# Fitting a nanobody to a Hymenobacter protein

The starting design is a 115-residue nanobody that sits across the strands and loops of a carboxypeptidase-like regulatory domain-containing protein from Hymenobacter. Every structure and binding effect here is computed, not measured.

The target, possibly one domain of the full protein: MSPSMSQMNTFLLLLALVLSLGTAHGQPTRILTGRLLDDRLEVVPRANIYARDTILIGTTDLEGYFKLDVPVTTTTLHFTAIGYEVTTLKLSRECVNLEVLLLLASTHDFMSVRRVNRQEFKRFKHLPQLYQQAYEKGLFKSRAPCASPFFTNWVPRPANR

The starting nanobody: QVQLVESGGGLVQAGGSLRLSCAASGFTVIFNKMYWYRQAPGKEREWVAAINGWRGTTEYADSVKGRFTISRDNAKNTVYLQMNSLKPEDTAVYYCYVYREEEYWGQGTQVTVSA

Predicted starting complex, target first:
């Protein structure tokens, strides 16, 4: 006697449920917390935070704070907001309080590519002073970030003009 | 490990068109600024175009403005250069480039525009 179609459908539904529950418990995670400011030391509320390719993993609150629960294998985070350049962090095992700066998107009307590149490099070189200022104002807990940021709006040796 | 692989070069008559592709791996184009450069025989490498992956804003060298269009497909992790109204002086090896703590160049793709 073969199983009925009703029995097969019930078995398949139960198997799918068990598999879904099993995958929901899959990988170890860790908690990352921190605060997001811009390069004027203003809070950046409702910013989006991505892991890996484009997986949204959190947002900042109205005071710029965030709390993330990420797989321990996560190596990179991307902080994004409208009107800002992306800030990318390289994570380490030891760094769990992330203090992050976004750079306001700038317009470069009437500027050469070489001048644009030089200006964006100057903004990157100014970051240590912004971290120091944020610390002195009590906005950040540390004078320097424990996670290394990248900024991608400049190149070290533009080939020409 | 970052890799950039260009394709789509070839031989074309003046006034023709080509579309170059740069497939990226080891990083995500949407979070980076991507560049096309070119190098003609006996000349220094020169910048052609750039695209900000997140904002989608573009920049062009004066010599190609109005003729070339840089674009990206973030889902395919790929950058394109649509080259229209090609001239013999556009003949060069075209390179895809990204800066991420270090410089990364593709191997290049040859574009040859015959009179």
């Amino acid at each position: 006697m073969s199983p009925s179609m009703s029995q097969m459908n019930t078995f398949l539904l139960l198997l799918a449920l068990v598999l879904s529950l099993g995958t929901a418990h899959g990988q170890p995670t860790r908690i990352l917390t921190g605060r997001l400011l811009d390069d004027r030391l203003e809070v950046v509320p409702r910013a989006n935070i991505y892991a890996r390719d484009t997986i949204l993993i959190g947002t900042t609150d109205l005071e710029g704070y965030f709390k993330l629960d990420v797989p321990v294998t996560t190596t990179t985070l991307h902080f994004t907001a409208i009107g800002y350049e992306v800030t990318t962090l390289k994570l380490s095992r030891e760094c769990v309080n992330l203090e992050v700066l976004l750079l306001l998107a700038s317009t470069h009307d009437f500027m050469s590519v070489r001048r644009v590149n030089r200006q964006e490099f100057k903004r990157f070189k100014h970051l240590p002073q912004l971290y120091q200022q944020a610390y002195e104002k009590g906005l950040f807990k540390s004078r320097a970030p424990c996670a290394s940021p990248f900024f991608t709006n400049w190149v070290p040796r533009p080939a020409n003009r | 490990q970052v890799q950039l692989v260009e394709s789509g070069g070839g031989l074309v008559q003046a006034g023709g068109s080509l579309r170059l592709s740069c497939a990226a791996s080891g990083f995500t184009v949407i979070f980076n600024k991507m560049y096309w450069y070119r190098q003609a025989p006996g000349k220094e490498r020169e910048w052609v175009a750039a695209i900000n992956g997140w904002r989608g804003t573009t920049e062009y060298a004066d010599s190609v403005k109005g003729r070339f269009t840089i674009s990206r497909d973030n889902a395919k992790n790929t950058v394109y250069l649509q080259m229209n109204s090609l001239k013999p002086e556009d003949t060069a090896v075209y390179y895809c480039y990204v800066y991420r703590e270090e410089e990364y160049w593709g191997q290049g793709t040859q574009v040859t525009v015959s009179a």

Numbering runs sequentially along each chain, without an antibody scheme. The binder's F31, in CDR1, and W54, in CDR2, rest on the target's strands around Y50, H78 and T80. Binder N52 and R55 engage target E85, while binder Y35, Y97 and Y99 meet the target loop around V155. Each mutant is built on the best design so far, called the reference, and compared with it.

## The strand face and its edges

F31L replaces the CDR1 ring lying against target Y50, H78 and V86. The mutant is predicted to bind far more loosely. It has no reliable placement on the target, so contacts cannot explain the loss, though leucine may cover this surface less well than a flat ring.

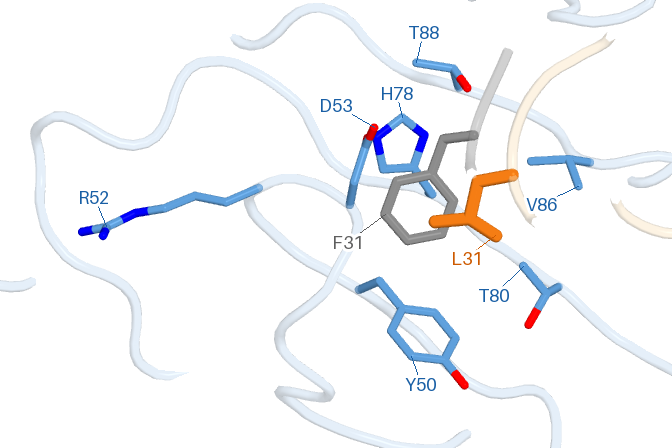
F31L near target Y50, H78 and V86, with the old side chain gray, the new one orange and target residues blue. Dashes in these pictures mark polar contacts in a single prediction; the discussion ignores those that don't recur across predictions.

T28S, R55I and R100G come together. In the reference, T28 hydrogen-bonds to target D53, R55 forms a salt bridge with target E85 and touches A105, and R100 in CDR3 grazes target F150. This variant is a stronger predicted binder and becomes the reference. S28 and G100 make only light contact, I55 lies against target E85 and A105, and binder K33 and Y35 gain contacts with target W154. The salt bridge seems dispensable, but no single substitution can take the credit.

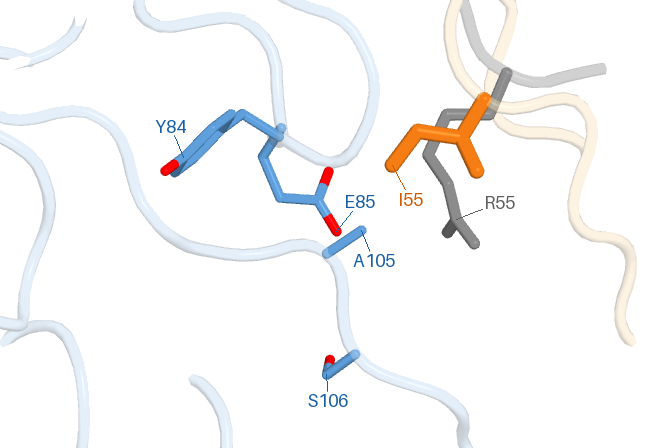
R55I beside target E85 and A105.

Next are F31S, G100F and E101Y. Binder F31 now spans target Y50, T54, H78, T80 and V86, while G100 brushes target F150 and E101 leans on target K90. With these substitutions, the complex is expected to be far less stable. No dependable pose emerges. Losing the F31 ring is a plausible cause, given F31L, but the CDR3 changes may contribute.

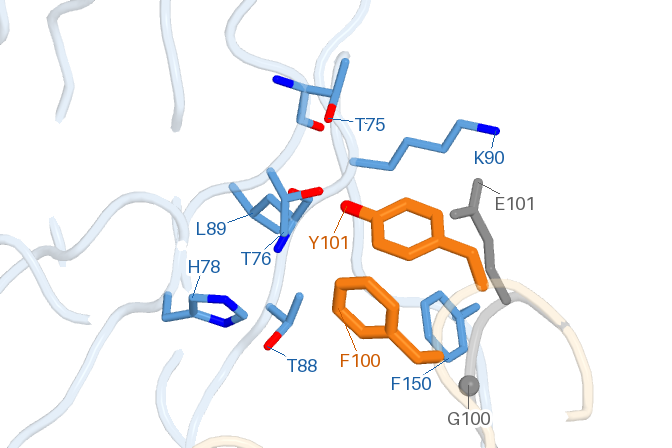
E101Y and G100F, laid onto the reference pose, near target K90 and F150.

## Around the target's W154 loop

E59D shortens a CDR2 acid that rests against target W154. Predicted binding moves upward, and the substitution is kept. D59 retains that contact and adds a hydrogen bond to W154. Binder K33, T57 and Y97 also gain contacts along the same target loop, suggesting that a shorter side chain lets it settle more snugly.

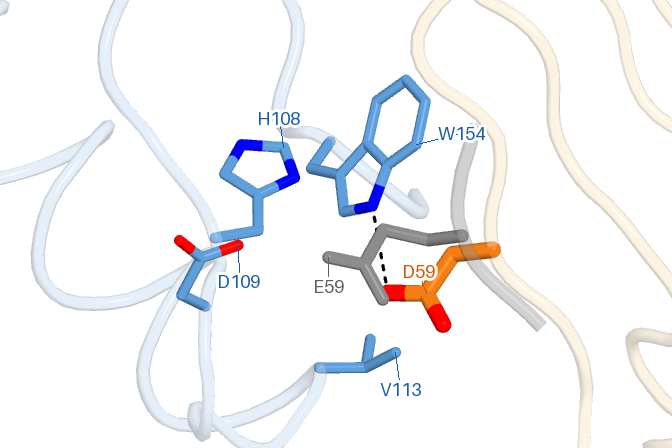
E59D near target V113 and W154.

Y35P removes a CDR1 tyrosine that hydrogen-bonds to the backbone of target N153 and W154 and presses against W154 and P156. Modelled binding is diminished. Proline scarcely reaches W154, and the binder shifts, trading some contacts for others. It probably cannot replace the tyrosine's reach and may also strain the binder's backbone.

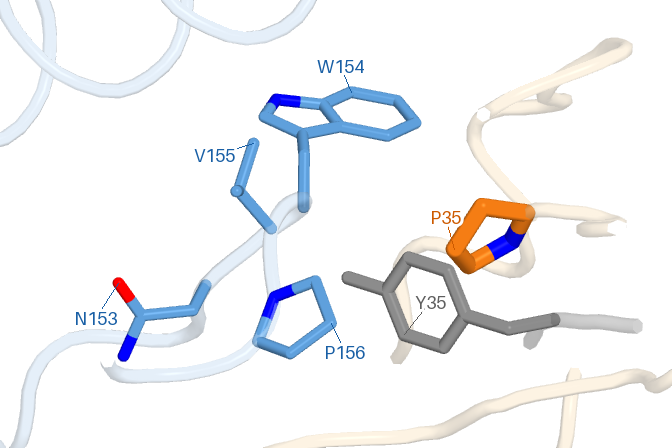
Y35P beside target N153, W154 and P156.

Y35W changes the same tyrosine, together with T57H and Y99F. Binder T57 touches target H108 and W154, and binder Y99 touches target T152 and P156. Predicted binding stays about where it is, so the reference stands. W35 keeps a hydrogen bond to the target's W154 backbone, H57 makes only glancing contacts, and F99 holds on to target T152. Another aromatic seems acceptable at 35, although opposing effects could be cancelling.

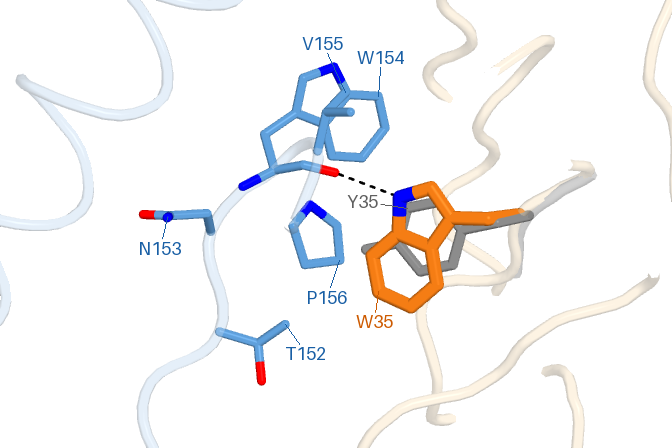
Y35W beside target T152, W154 and P156.

## CDR2 and CDR3

W54Y, I55K and G100F alter both loops. Binder W54 covers target T80, A81 and V86 and hydrogen-bonds to the backbone of A81 and Y84. Binder I55 meets target E85 and A105, and G100 skims target F150. The mutant is predicted to hold the target far more loosely. K55 forms a salt bridge with target E85 and F100 reaches target T76, but Y54 lacks tryptophan's backbone bonds, and contact with target W154 thins. The new charge pair apparently cannot offset losing the indole ring, the glycine, or both.

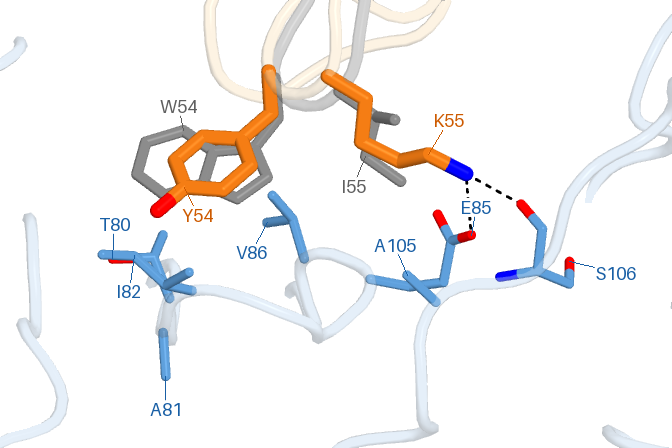
W54Y and I55K near target T80, E85, V86 and A105.

Y99F, now alone, strips the hydroxyl from the CDR3 ring lying on target T152 and P156. The variant is about the same as the reference in computed binding and is not kept. Phenylalanine preserves both contacts, so the ring probably does the work in this setting.

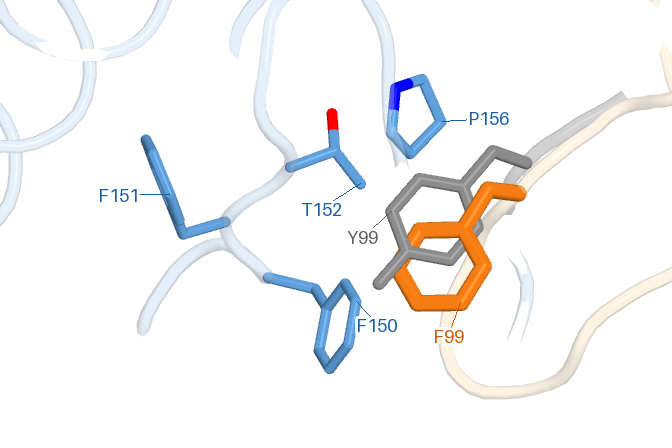
Y99F beside target T152 and P156.

D59G removes the CDR2 side chain that touches and hydrogen-bonds to target W154. With glycine here, the complex is predicted to be more stable, making this the new reference. G59 hardly contacts the target, but binder W47 and Y99 gain hydrogen bonds to the backbone of target W154 and N153, respectively, while binder Y35 loses its bond to W154. The trend from glutamate to aspartate to glycine suggests that room matters more here than direct contact.

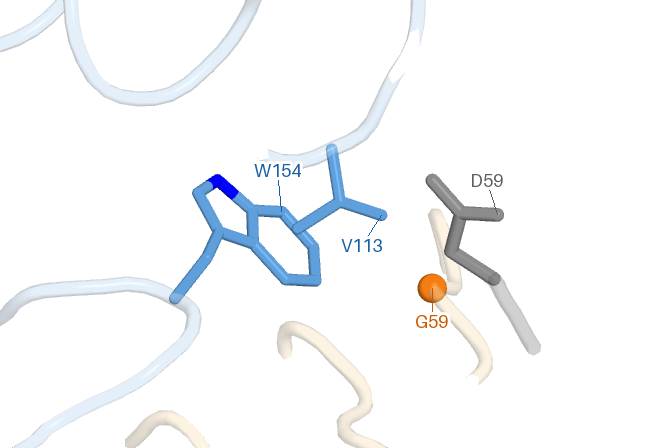
D59G near target V113 and W154.

## The CDR1 rim and the tyrosines

G26D adds an acid where the binder's backbone hydrogen-bonds to target R52. Predicted binding moves in neither direction, and glycine stays. D26 loses that bond and sits near the like charge of target D53. Both changes look unfavorable, so the contacts do not explain the tolerance.

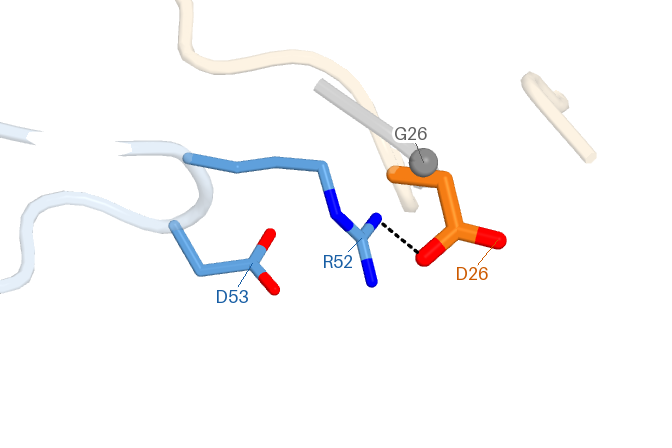
G26D beside target R52 and D53.

Y35V, A50V and Y99R all face the target's W154 loop. Both tyrosines hydrogen-bond to target N153 and touch P156, while A50 in CDR2 rests on target W154. Binding is reduced in the prediction. V50 adds contact with target V113, but V35 and R99 only graze the loop, and binder E44 loses its salt bridge to target R161. Removing the aromatic rings is the likely cost, though their shares cannot be separated.

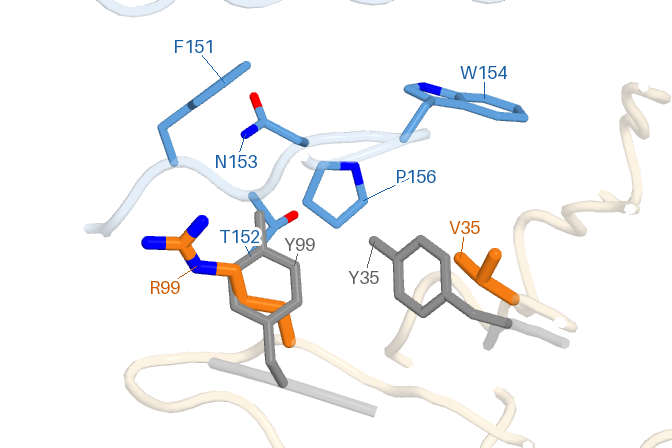
Y99R and Y35V near target N153, W154 and P156.

Y97I swaps the CDR3 ring lying against target P158 for a branched side chain. Predicted binding goes down. I97 finds no lasting contact, and binder Y99 loses contacts with target T152 and the N153 backbone. Aromatic rings stack well on proline, and this one may help hold the target loop in place.

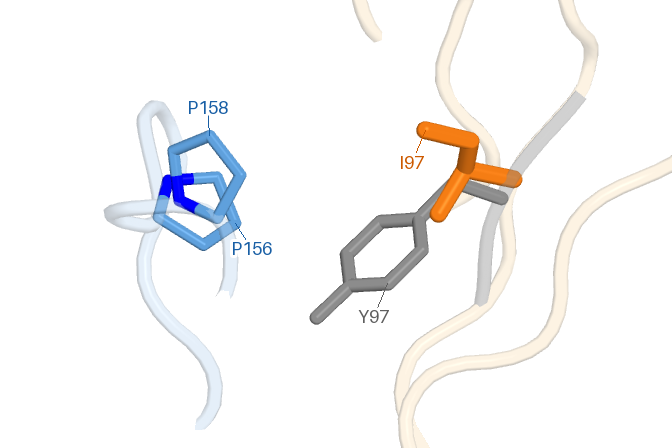
Y97I near target P156 and P158.

## The strands and the turn beside target F150

S28D, F31L and Y99W combine CDR1 and CDR3 changes. Binder S28 brushes target D53 and T54, F31 covers the strand face, and Y99 engages target T152, N153 and P156. The modelled nanobody binds much more loosely. D28 gains hydrogen bonds to the target backbone but sits close to negatively charged D53. L31 reaches only target Y50 and H78, and W99 loses the bonds to target N153. Leucine's smaller footprint fits the earlier F31L result, although any of these changes may contribute.

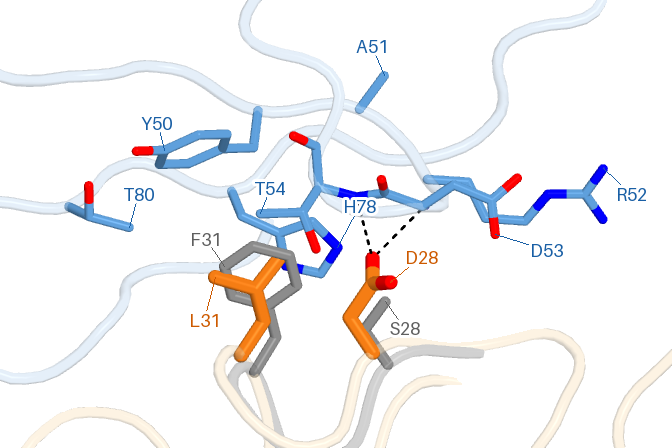
F31L and S28D near target Y50, D53, T54 and H78.

W54F comes with G100Y and E101G. Binder W54 lies on target T80 and V86 and bonds to the Y84 backbone, G100 skims target F150, and E101 touches target K90. This variant is a far weaker predicted binder than the reference. F54 still covers its patch but cannot donate the hydrogen bond. Y100 settles against target F150, while G101 gives up target K90. As before, W54 and G100 change together, so the cause remains unresolved.

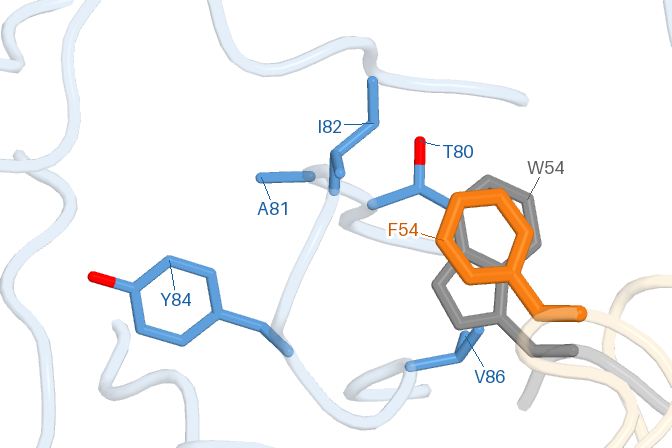
W54F beside target T80, Y84 and V86.

G26S puts a small polar side chain where the CDR1 backbone bonds to target R52. The complex is expected to be about as stable as before, and the reference is unchanged. The bond survives, and binder E101 gains contact with target T76. Together with G26D, this suggests a forgiving position.

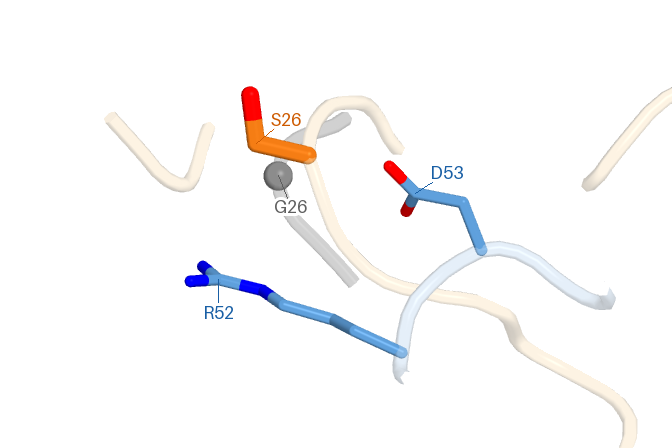
G26S beside target R52 and D53.

G100K places a long, positive side chain where glycine lightly touches target F150. The predicted direction for binding is downward. Lysine finds no steady partner, and neighboring binder Y99 loses contacts with target T152 and the N153 backbone. Glycine may allow a CDR3 shape that larger residues disfavor, which would fit the combined mutants involving arginine, phenylalanine and tyrosine here.

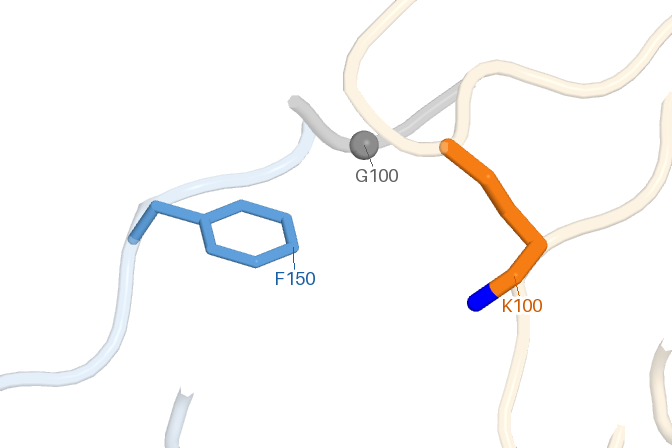
G100K near target F150.

## What this target wants

The best design is the reference established by D59G. It carries T28S, R55I, E59G and R100G relative to the start, and is predicted to bind far better, with a confidently modelled interface.

Its sequence: QVQLVESGGGLVQAGGSLRLSCAASGFSVIFNKMYWYRQAPGKEREWVAAINGWIGTTGYADSVKGRFTISRDNAKNTVYLQMNSLKPEDTAVYYCYVYGEEEYWGQGTQVTVSA

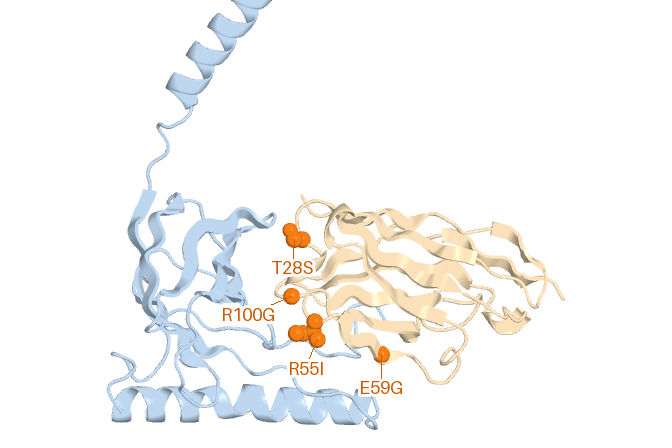
The final complex, with the target pale blue, the binder pale orange and side chains that differ from the start as orange spheres.

The predictions favor aromatic side chains on two surfaces. On the target's strand face, binder F31 covers a broad patch that leucine does not. Beside it, binder W54 offers both a large ring and a hydrogen bond to the target backbone, though it is never changed alone. Along the target loop from T152 to P158, the predictions favor rings at binder positions 35, 97 and 99. Tryptophan at 35 and phenylalanine at 99 appear tolerated, at least before glycine arrives at 59. Binder K33, Y37 and W47 also line this loop but remain untested.

Around those rings, the predictions favor small residues, with glycine preferred at binder positions 59 and 100. Position 26 accepts serine or aspartate, and position 55 does not seem to need a salt bridge to target E85. For predicted binding, the changes to avoid are trading the interface rings for aliphatic or charged side chains, putting proline at 35, and adding bulk at 59 or 100.